Client: A tyrosine sits amid the helical patch I want to bind on the flagellar protein FliJ from Comamonadaceae.

The target sequence, possibly just one domain, is: MSGLEIAADMARDRRDAAVQVLAQARQKWLAAQVQLDQLESYAQECTARWATRSLSCTPELMRHHYQFMERLDHAIALQTGIVRELGQGVERAAVPVREAEARLESLRQLVQARERELQLQADRRAQKQTDEQAALQHRRHGERSEEWR

My starting nanobody is: EVQLVESGGGVVQPGRSLRLSCAASGFTISSYAMHWVRQAPGKGLEWIGNIFLVGLTVYNPSLKSLVTISRDDSTNTLYLQMNSLRAEDTAIYYCARSRGPFPGDPGDTSNFEYWGKGTLVTVSS

In silico complex, binder last:
Amino acid sequence: MSGLEIAADMARDRRDAAVQVLAQARQKWLAAQVQLDQLESYAQECTARWATRSLSCTPELMRHHYQFMERLDHAIALQTGIVRELGQGVERAAVPVREAEARLESLRQLVQARERELQLQADRRAQKQTDEQAALQHRRHGERSEEWR
Amino acid sequence: EVQLVESGGGVVQPGRSLRLSCAASGFTISSYAMHWVRQAPGKGLEWIGNIFLVGLTVYNPSLKSLVTISRDDSTNTLYLQMNSLRAEDTAIYYCARSRGPFPGDPGDTSNFEYWGKGTLVTVSS
Repeated sequence: MSGLEIAADMARDRRDAAVQVLAQARQKWLAAQVQLDQLESYAQECTARWATRSLSCTPELMRHHYQFMERLDHAIALQTGIVRELGQGVERAAVPVREAEARLESLRQLVQARERELQLQADRRAQKQTDEQAALQHRRHGERSEEWR
Repeated sequence: EVQLVESGGGVVQPGRSLRLSCAASGFTISSYAMHWVRQAPGKGLEWIGNIFLVGLTVYNPSLKSLVTISRDDSTNTLYLQMNSLRAEDTAIYYCARSRGPFPGDPGDTSNFEYWGKGTLVTVSS
């Protein structure tokens, strides 16, 4: 195995490790986004229920509703921040992946260039052998022609 | 299969504290609204409170200062902490699961999808 091939294998392993880190960051971000969506949906459900019931409630029930909605709004604000922080974590994890992919691609191109060079050398040897065979056949044919007359 | 198993009940003296546990299996506890409900001898069901979503809680106003509901996602367990226990807190305590992540109307026990078998708490001197 050539040094270029060993380097490419190592670069692939590093790319695979970086991809795993990115996948983990994306999973955390997605879970946090689902929680935010659920909080926002619940807030809409609560608002809709309140709009129906506020016509017949006591001042005490009204105060409890608004106190709960304040807690819910606070939870939404906190979760929104968490989603943003995790999204930034995904962006940071993506950088090593792009760098590792670029390095792997560069090494694969060098391996390909080496393979093309080796094929050209093999083709030149094959052409030289063919030219030598033709020269030998031409010399034999000319010798026979001289015998005729 | 979904299972809810309460534990931690027993005889306890008035004024003491008690923590009940509800071990959940067959589902992830943080994905559903979870509730505690109790039933005193000869009485109807009394909703205690819930925990849902990112850890939001709603409590029965008459019990709010006496109870705390929490959960541990790593052990998939729901907890009820009860303080300053009184004889009137003698009851069978149940944990229950809503159909989804939202708890429905506060105090409504009629449509919980799964219930535990309950654990008895007796407050007696």

How do they meet?

Consultant: All the structures and binding effects here come from computation, not measurement. Numbering runs sequentially along each chain, without an antibody scheme. Your tyrosine is Y42, and against it lie the binder's F52 and L53 from CDR2, and F102 and P103 from CDR3. Nearby, the binder covers target Q35, Q38 and L39, and its T57 makes a backbone hydrogen bond to target R71. Each mutant is compared with the parent, meaning the best design so far.

Client: What does P101→V do in the binder's CDR3?

Consultant: It is expected to hurt. P101 rests against target Q38, and the valine mutant has no reliable pose. Proline restricts the backbone, so it may hold a loop shape that valine cannot.

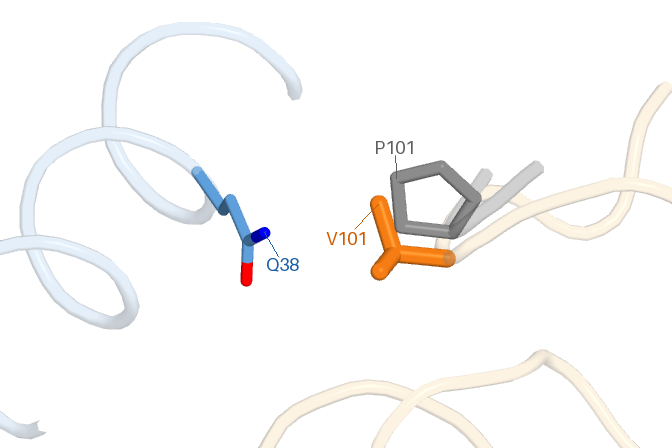
P101→V beside target Q38, with the old side chain gray, the new one orange and target residues blue. The close-ups each come from a single predicted structure, whose polar contacts are dashed; the text goes by what most predictions agree on, which may be fewer bonds.

Client: And D105→E, further along that loop?

Consultant: That swap is expected to hurt too. D105 grazes target R49 and R53, while the glutamate mutant's placement is uncertain. The charge is unchanged, which suggests that side-chain length matters here.

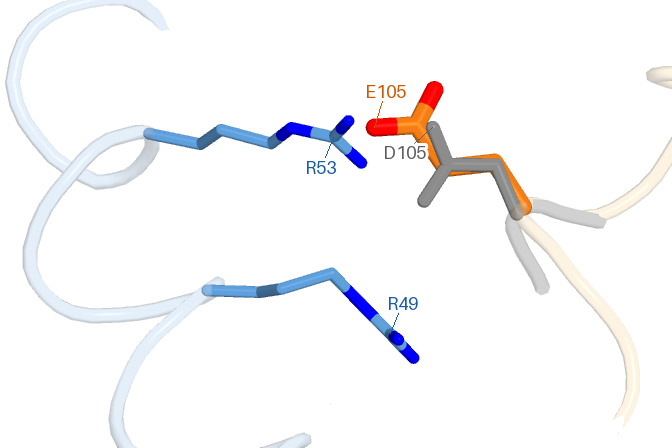
D105→E laid onto the parent's pose, with target R49 and R53.

Client: What about V54→D + F102→E, in CDR2 and CDR3?

Consultant: Expect the pair to hurt badly. Binder V54 lies against target Q35 and L39, and F102 against Q38 and Y42. With both acids, no dependable complex emerges. Burying charges without partners is probably costly, though the two effects can't be separated.

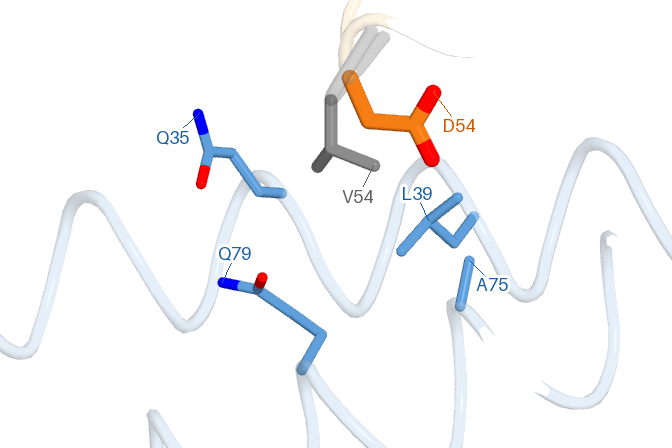
V54→D laid onto the parent's pose, with target Q35, L39, A75 and Q79.

Client: How does D105→M fare?

Consultant: It is expected to hurt a great deal. The light contact with target R49 and R53 gives way to an unsettled pose. Methionine is neutral, so it presumably forfeits the attraction to those arginines.

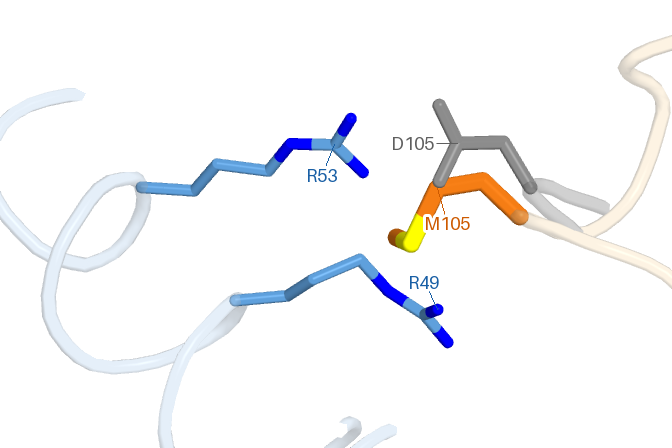
D105→M overlaid on the parent's pose near target R49 and R53.

Client: Suppose CDR2 takes L53→F + L56→Y.

Consultant: Together they are expected to hurt severely. Binder L53 nestles against target Q38, L39 and Y42, while L56 brushes L39, L72 and A75. The mutant can't be placed with confidence. Rigid rings may not fit where the leucines do, but either swap could be responsible.

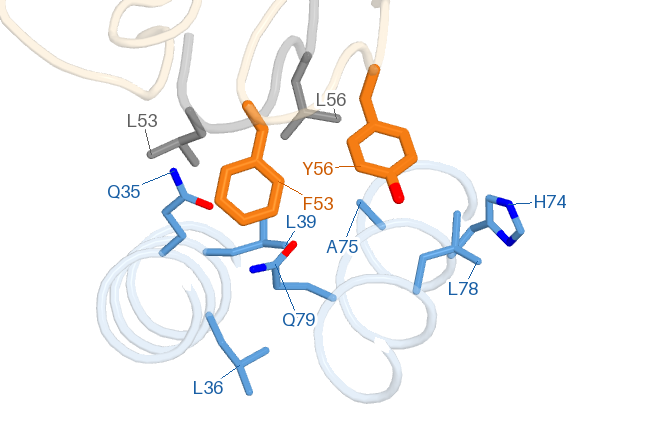
L53→F + L56→Y among target residues including Q35, L39, A75 and L78.

Client: What happens with E113→K in CDR3?

Consultant: The charge reversal is expected to hurt greatly. E113 has no lasting contact with the target, yet the mutant lacks a reliable pose, so contacts don't explain this one.

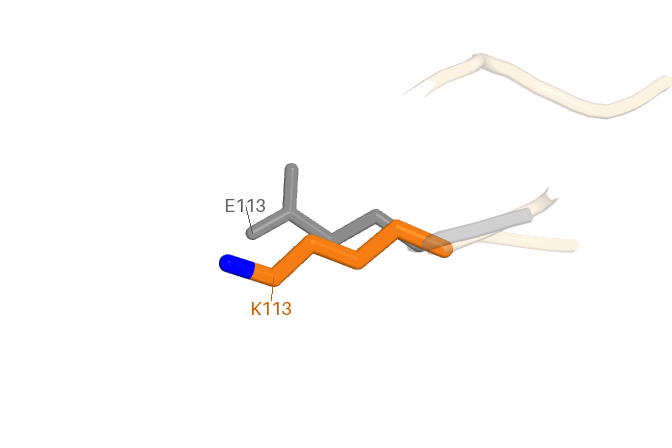
E113→K laid onto the parent's pose, with no target residue close enough to draw.

Client: And G104→Q, in the same loop?

Consultant: Expect it to hurt badly. G104 makes no steady target contact, and with glutamine the docking becomes uncertain. Glycine allows backbone turns that other residues resist, so loop shape is a possible cause.

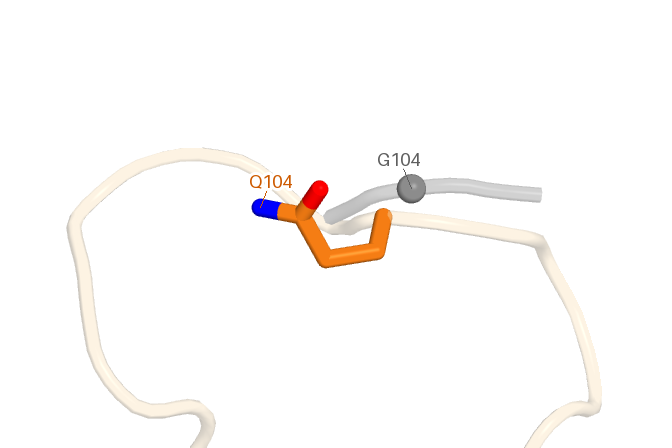
G104→Q, with no target residue near enough to show.

Client: What does D105→W give?

Consultant: A mutant expected to hurt binding severely. Where aspartate skims target R49 and R53, tryptophan yields no trustworthy arrangement. Aromatic rings can stack on arginine, but that apparently doesn't replace a small acid here.

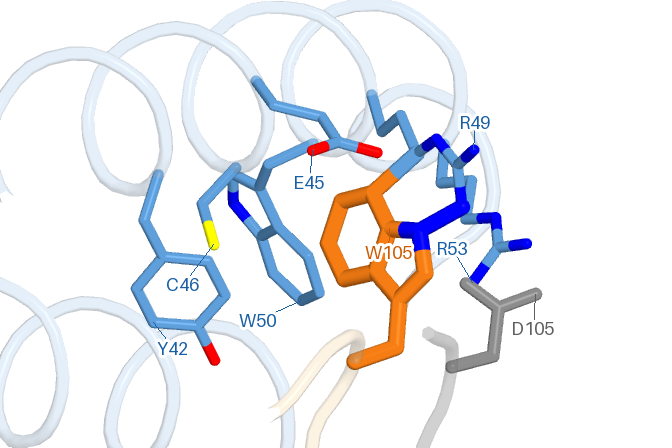
D105→W with target Y42, E45, C46, R49, W50 and R53.

Client: How about D105→Y?

Consultant: Tyrosine is also expected to hurt greatly. No dependable pose replaces the parent's light touch on target R49 and R53. All three neutral replacements cost heavily and glutamate less, suggesting that both charge and short reach matter.

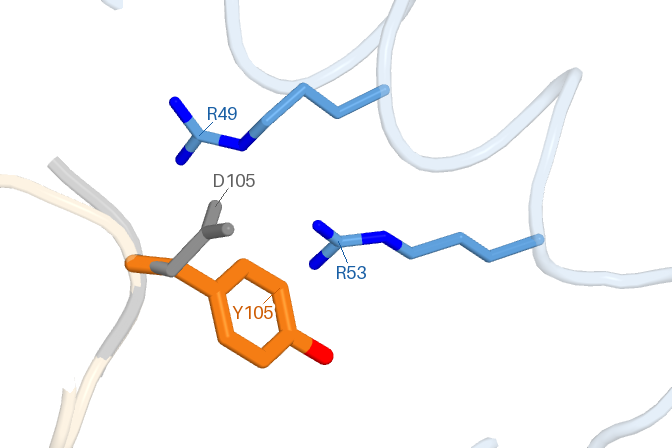
D105→Y set onto the parent's pose beside target R49 and R53.

Client: Back in CDR2, what of F52→W?

Consultant: It is expected to hurt a lot. Binder F52 leans on target Y42, and the tryptophan mutant finds no clear seat. Both are aromatic, so the larger ring system may simply be too bulky.

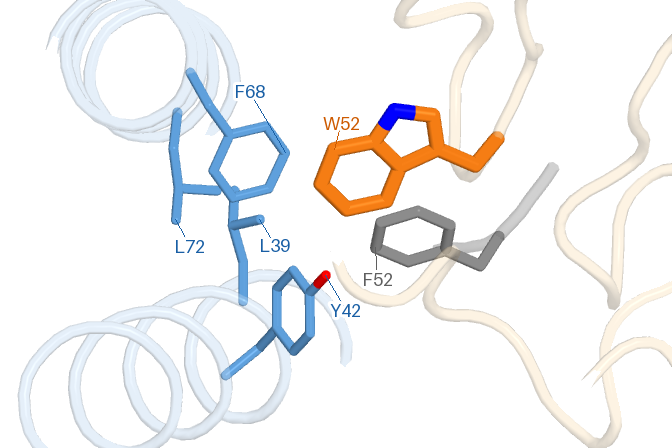
F52→W with target L39, Y42, F68 and L72.

Client: And P103→V in CDR3?

Consultant: Expect that to hurt severely. P103 also presses on target Y42, while valine leaves the pose unresolved. Proline rings sit well against aromatic faces and stiffen loops, and either role could be lost. The starting design remains the parent.

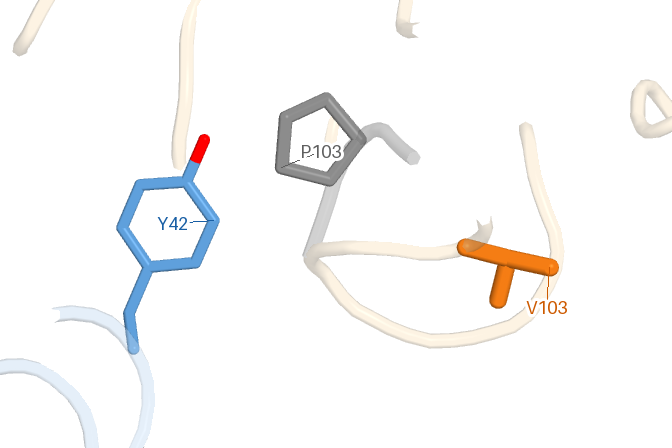
P103→V laid onto the parent's pose next to target Y42.

Client: What does V58→D do in CDR2?

Consultant: It is expected to help, and this mutant becomes the parent. Valine just reaches target F68, whereas aspartate lightly meets H64. A carboxylate can accept a hydrogen bond from histidine, so it may suit this spot, though such a faint contact is thin evidence.

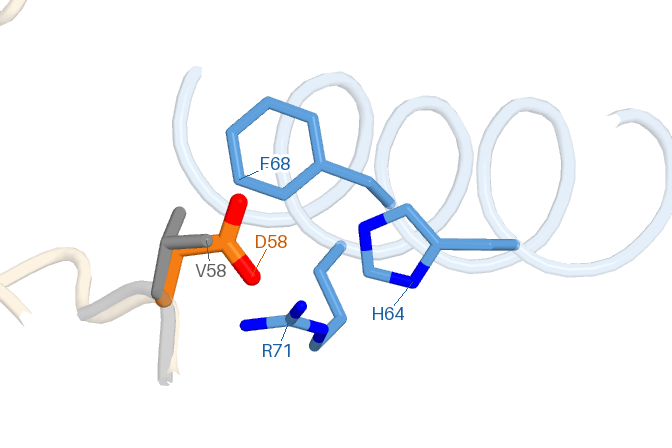
V58→D with target H64, F68 and R71.

Client: On that parent, how does T57→D + P101→N do?

Consultant: The combination is expected to hurt badly. In the parent, T57 in CDR2 has its backbone hydrogen bond to target R71, and P101 in CDR3 grazes Q38. The mutant has no reliable placement. An acid near arginine sounds attractive, but a backbone bond needn't benefit from one. Losing the proline may also contribute, as P101→V suggests.

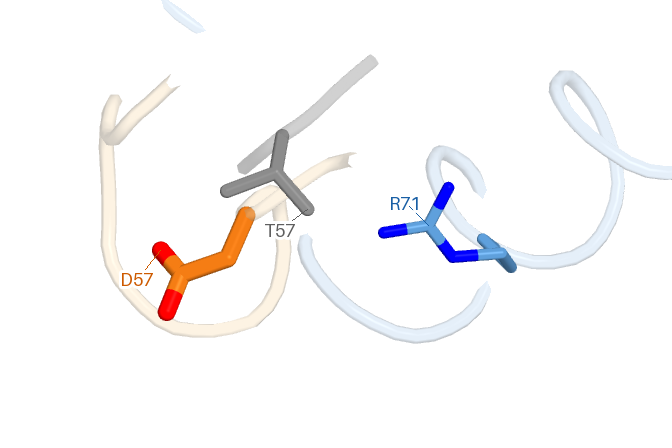
T57→D beside target R71.

Client: What about L56→Y alone?

Consultant: By itself it is expected to hurt greatly. Binder L56 now sits against target L72, and with tyrosine the complex is poorly defined. That leucine pairing probably has little room for a long ring with a polar tip.

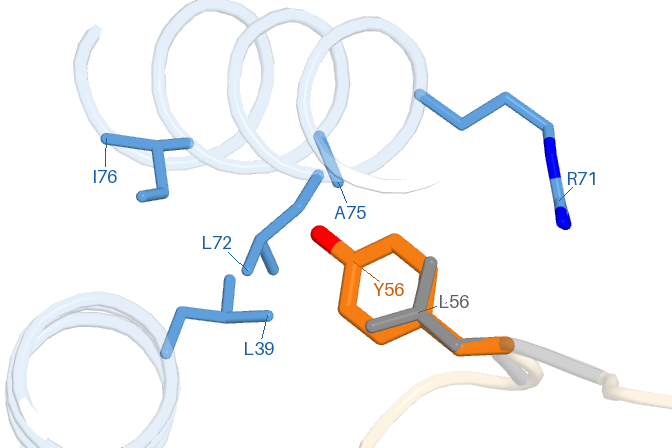
L56→Y overlaid on the parent's pose, with target L39, R71, L72, A75 and I76.

Client: And V54→E + F102→N?

Consultant: Expect those swaps to hurt severely. Binder V54 contacts target Q35 and L39, and F102 covers Q38, S41 and Y42, but the mutant has no convincing pose. As with the earlier pair of acids, at least one of these positions seems to need a nonpolar side chain.

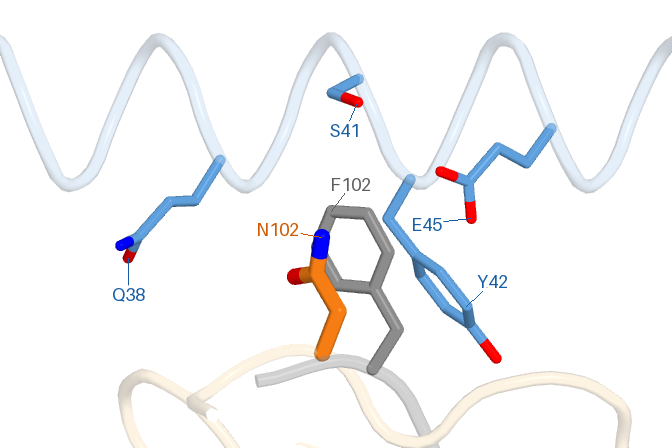
F102→N with target Q38, S41, Y42 and E45.

Client: What comes of S31→Y + F102→L, in CDR1 and CDR3?

Consultant: This pair is expected to help, and both swaps are carried forward. Neither serine nor tyrosine at binder position 31 touches the target steadily. L102 keeps phenylalanine's contacts with target Q38 and Y42 but drops S41.

Elsewhere, binder L56 gains target A75, D58 gains F68 and P61 gains H64, while L53 loses Y42 and V54 loses Q35. The binder seems to settle differently, with leucine preserving a nonpolar cover for Y42. Neither swap can be credited alone.

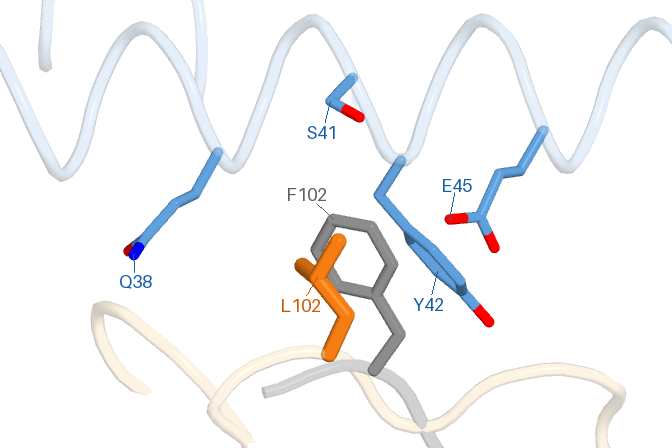
F102→L with target Q38, S41, Y42 and E45.

Client: How does D58→F compare with that parent?

Consultant: It is expected to hurt a great deal, so D58 stays. Here the aspartate hydrogen-bonds to target H64 and rests on F68. Phenylalanine lies against F68, R71 and L72, but gives up the hydrogen bond. Binder P106 also picks up target F68, while binder L56 loses L72. The added packing apparently can't repay the lost polar bond and the disturbed leucine contact.

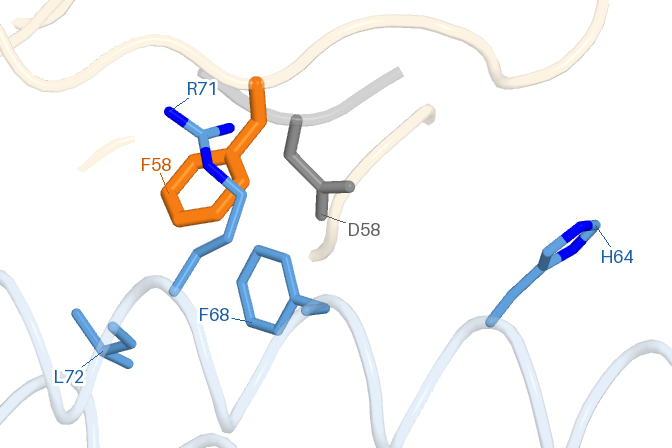
D58→F with target H64, F68, R71 and L72.

Client: And I29→F in CDR1?

Consultant: That swap is expected to help, and it is kept. Neither residue holds a target contact, but the neighbours change. Binder S30 gains a backbone hydrogen bond to target Q35, and binder Y31 now lies against V34 and Q35. Meanwhile, binder L53 loses target Q38, L56 loses A75 and P61 loses H64. The larger side chain may reposition CDR1 from within, presenting its neighbours to the helix.

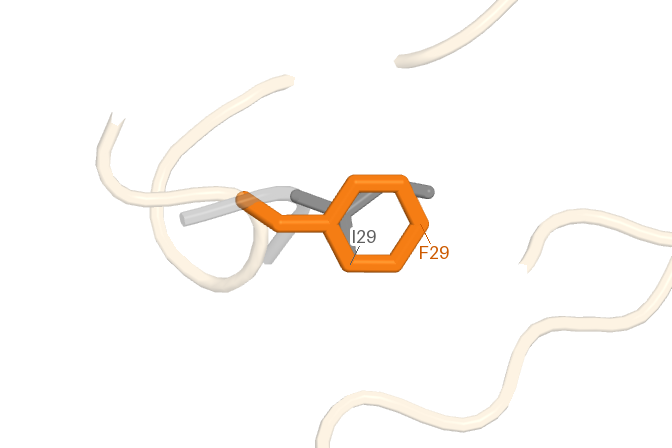
I29→F with the old binder laid onto the new pose and no target residue close enough to draw.

Client: Which design is best overall?

Consultant: The one carrying I29→F + S31→Y + V58→D + F102→L. It is predicted to be far better than the start, with a confidently modelled interface.

Its sequence is: EVQLVESGGGVVQPGRSLRLSCAASGFTFSYYAMHWVRQAPGKGLEWIGNIFLVGLTDYNPSLKSLVTISRDDSTNTLYLQMNSLRAEDTAIYYCARSRGPLPGDPGDTSNFEYWGKGTLVTVSS

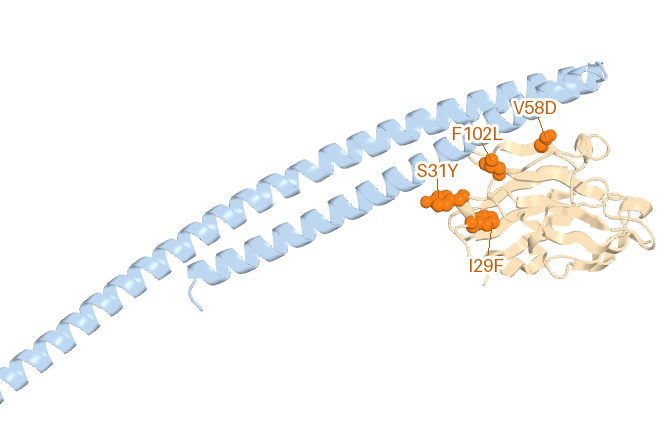
The whole final complex, with the target pale blue, the binder pale orange and the side chains that differ from the start as orange spheres.

Client: So what does this target want from a binder?

Consultant: The predictions favor closely fitted nonpolar side chains around target Q38, L39 and Y42. The binder supplies F52, L53, prolines at 101 and 103, and leucine or phenylalanine at 102. In the best design, binder V54 meets target A75, L78 and Q79, and L56 meets F68, R71 and L72.

Around that core, they favor short acids with partners: binder D58 hydrogen-bonds to target H64, and D105 now forms salt bridges with target R49 and R53. Backbone hydrogen bonds link binder S30 to target Q35, T57 to R71, and G104 to Y42 and R49. In CDR1, F29 appears to help binder Y31 reach target A31, V34 and Q35.

The predictions argue against bulkier rings at binder positions 52 and 56, making 54 and 102 polar together, phenylalanine at 58 and lysine at 113. They also favor leaving P101, P103, G104 and D105 alone, since even a residue with little initial contact can be hard to replace.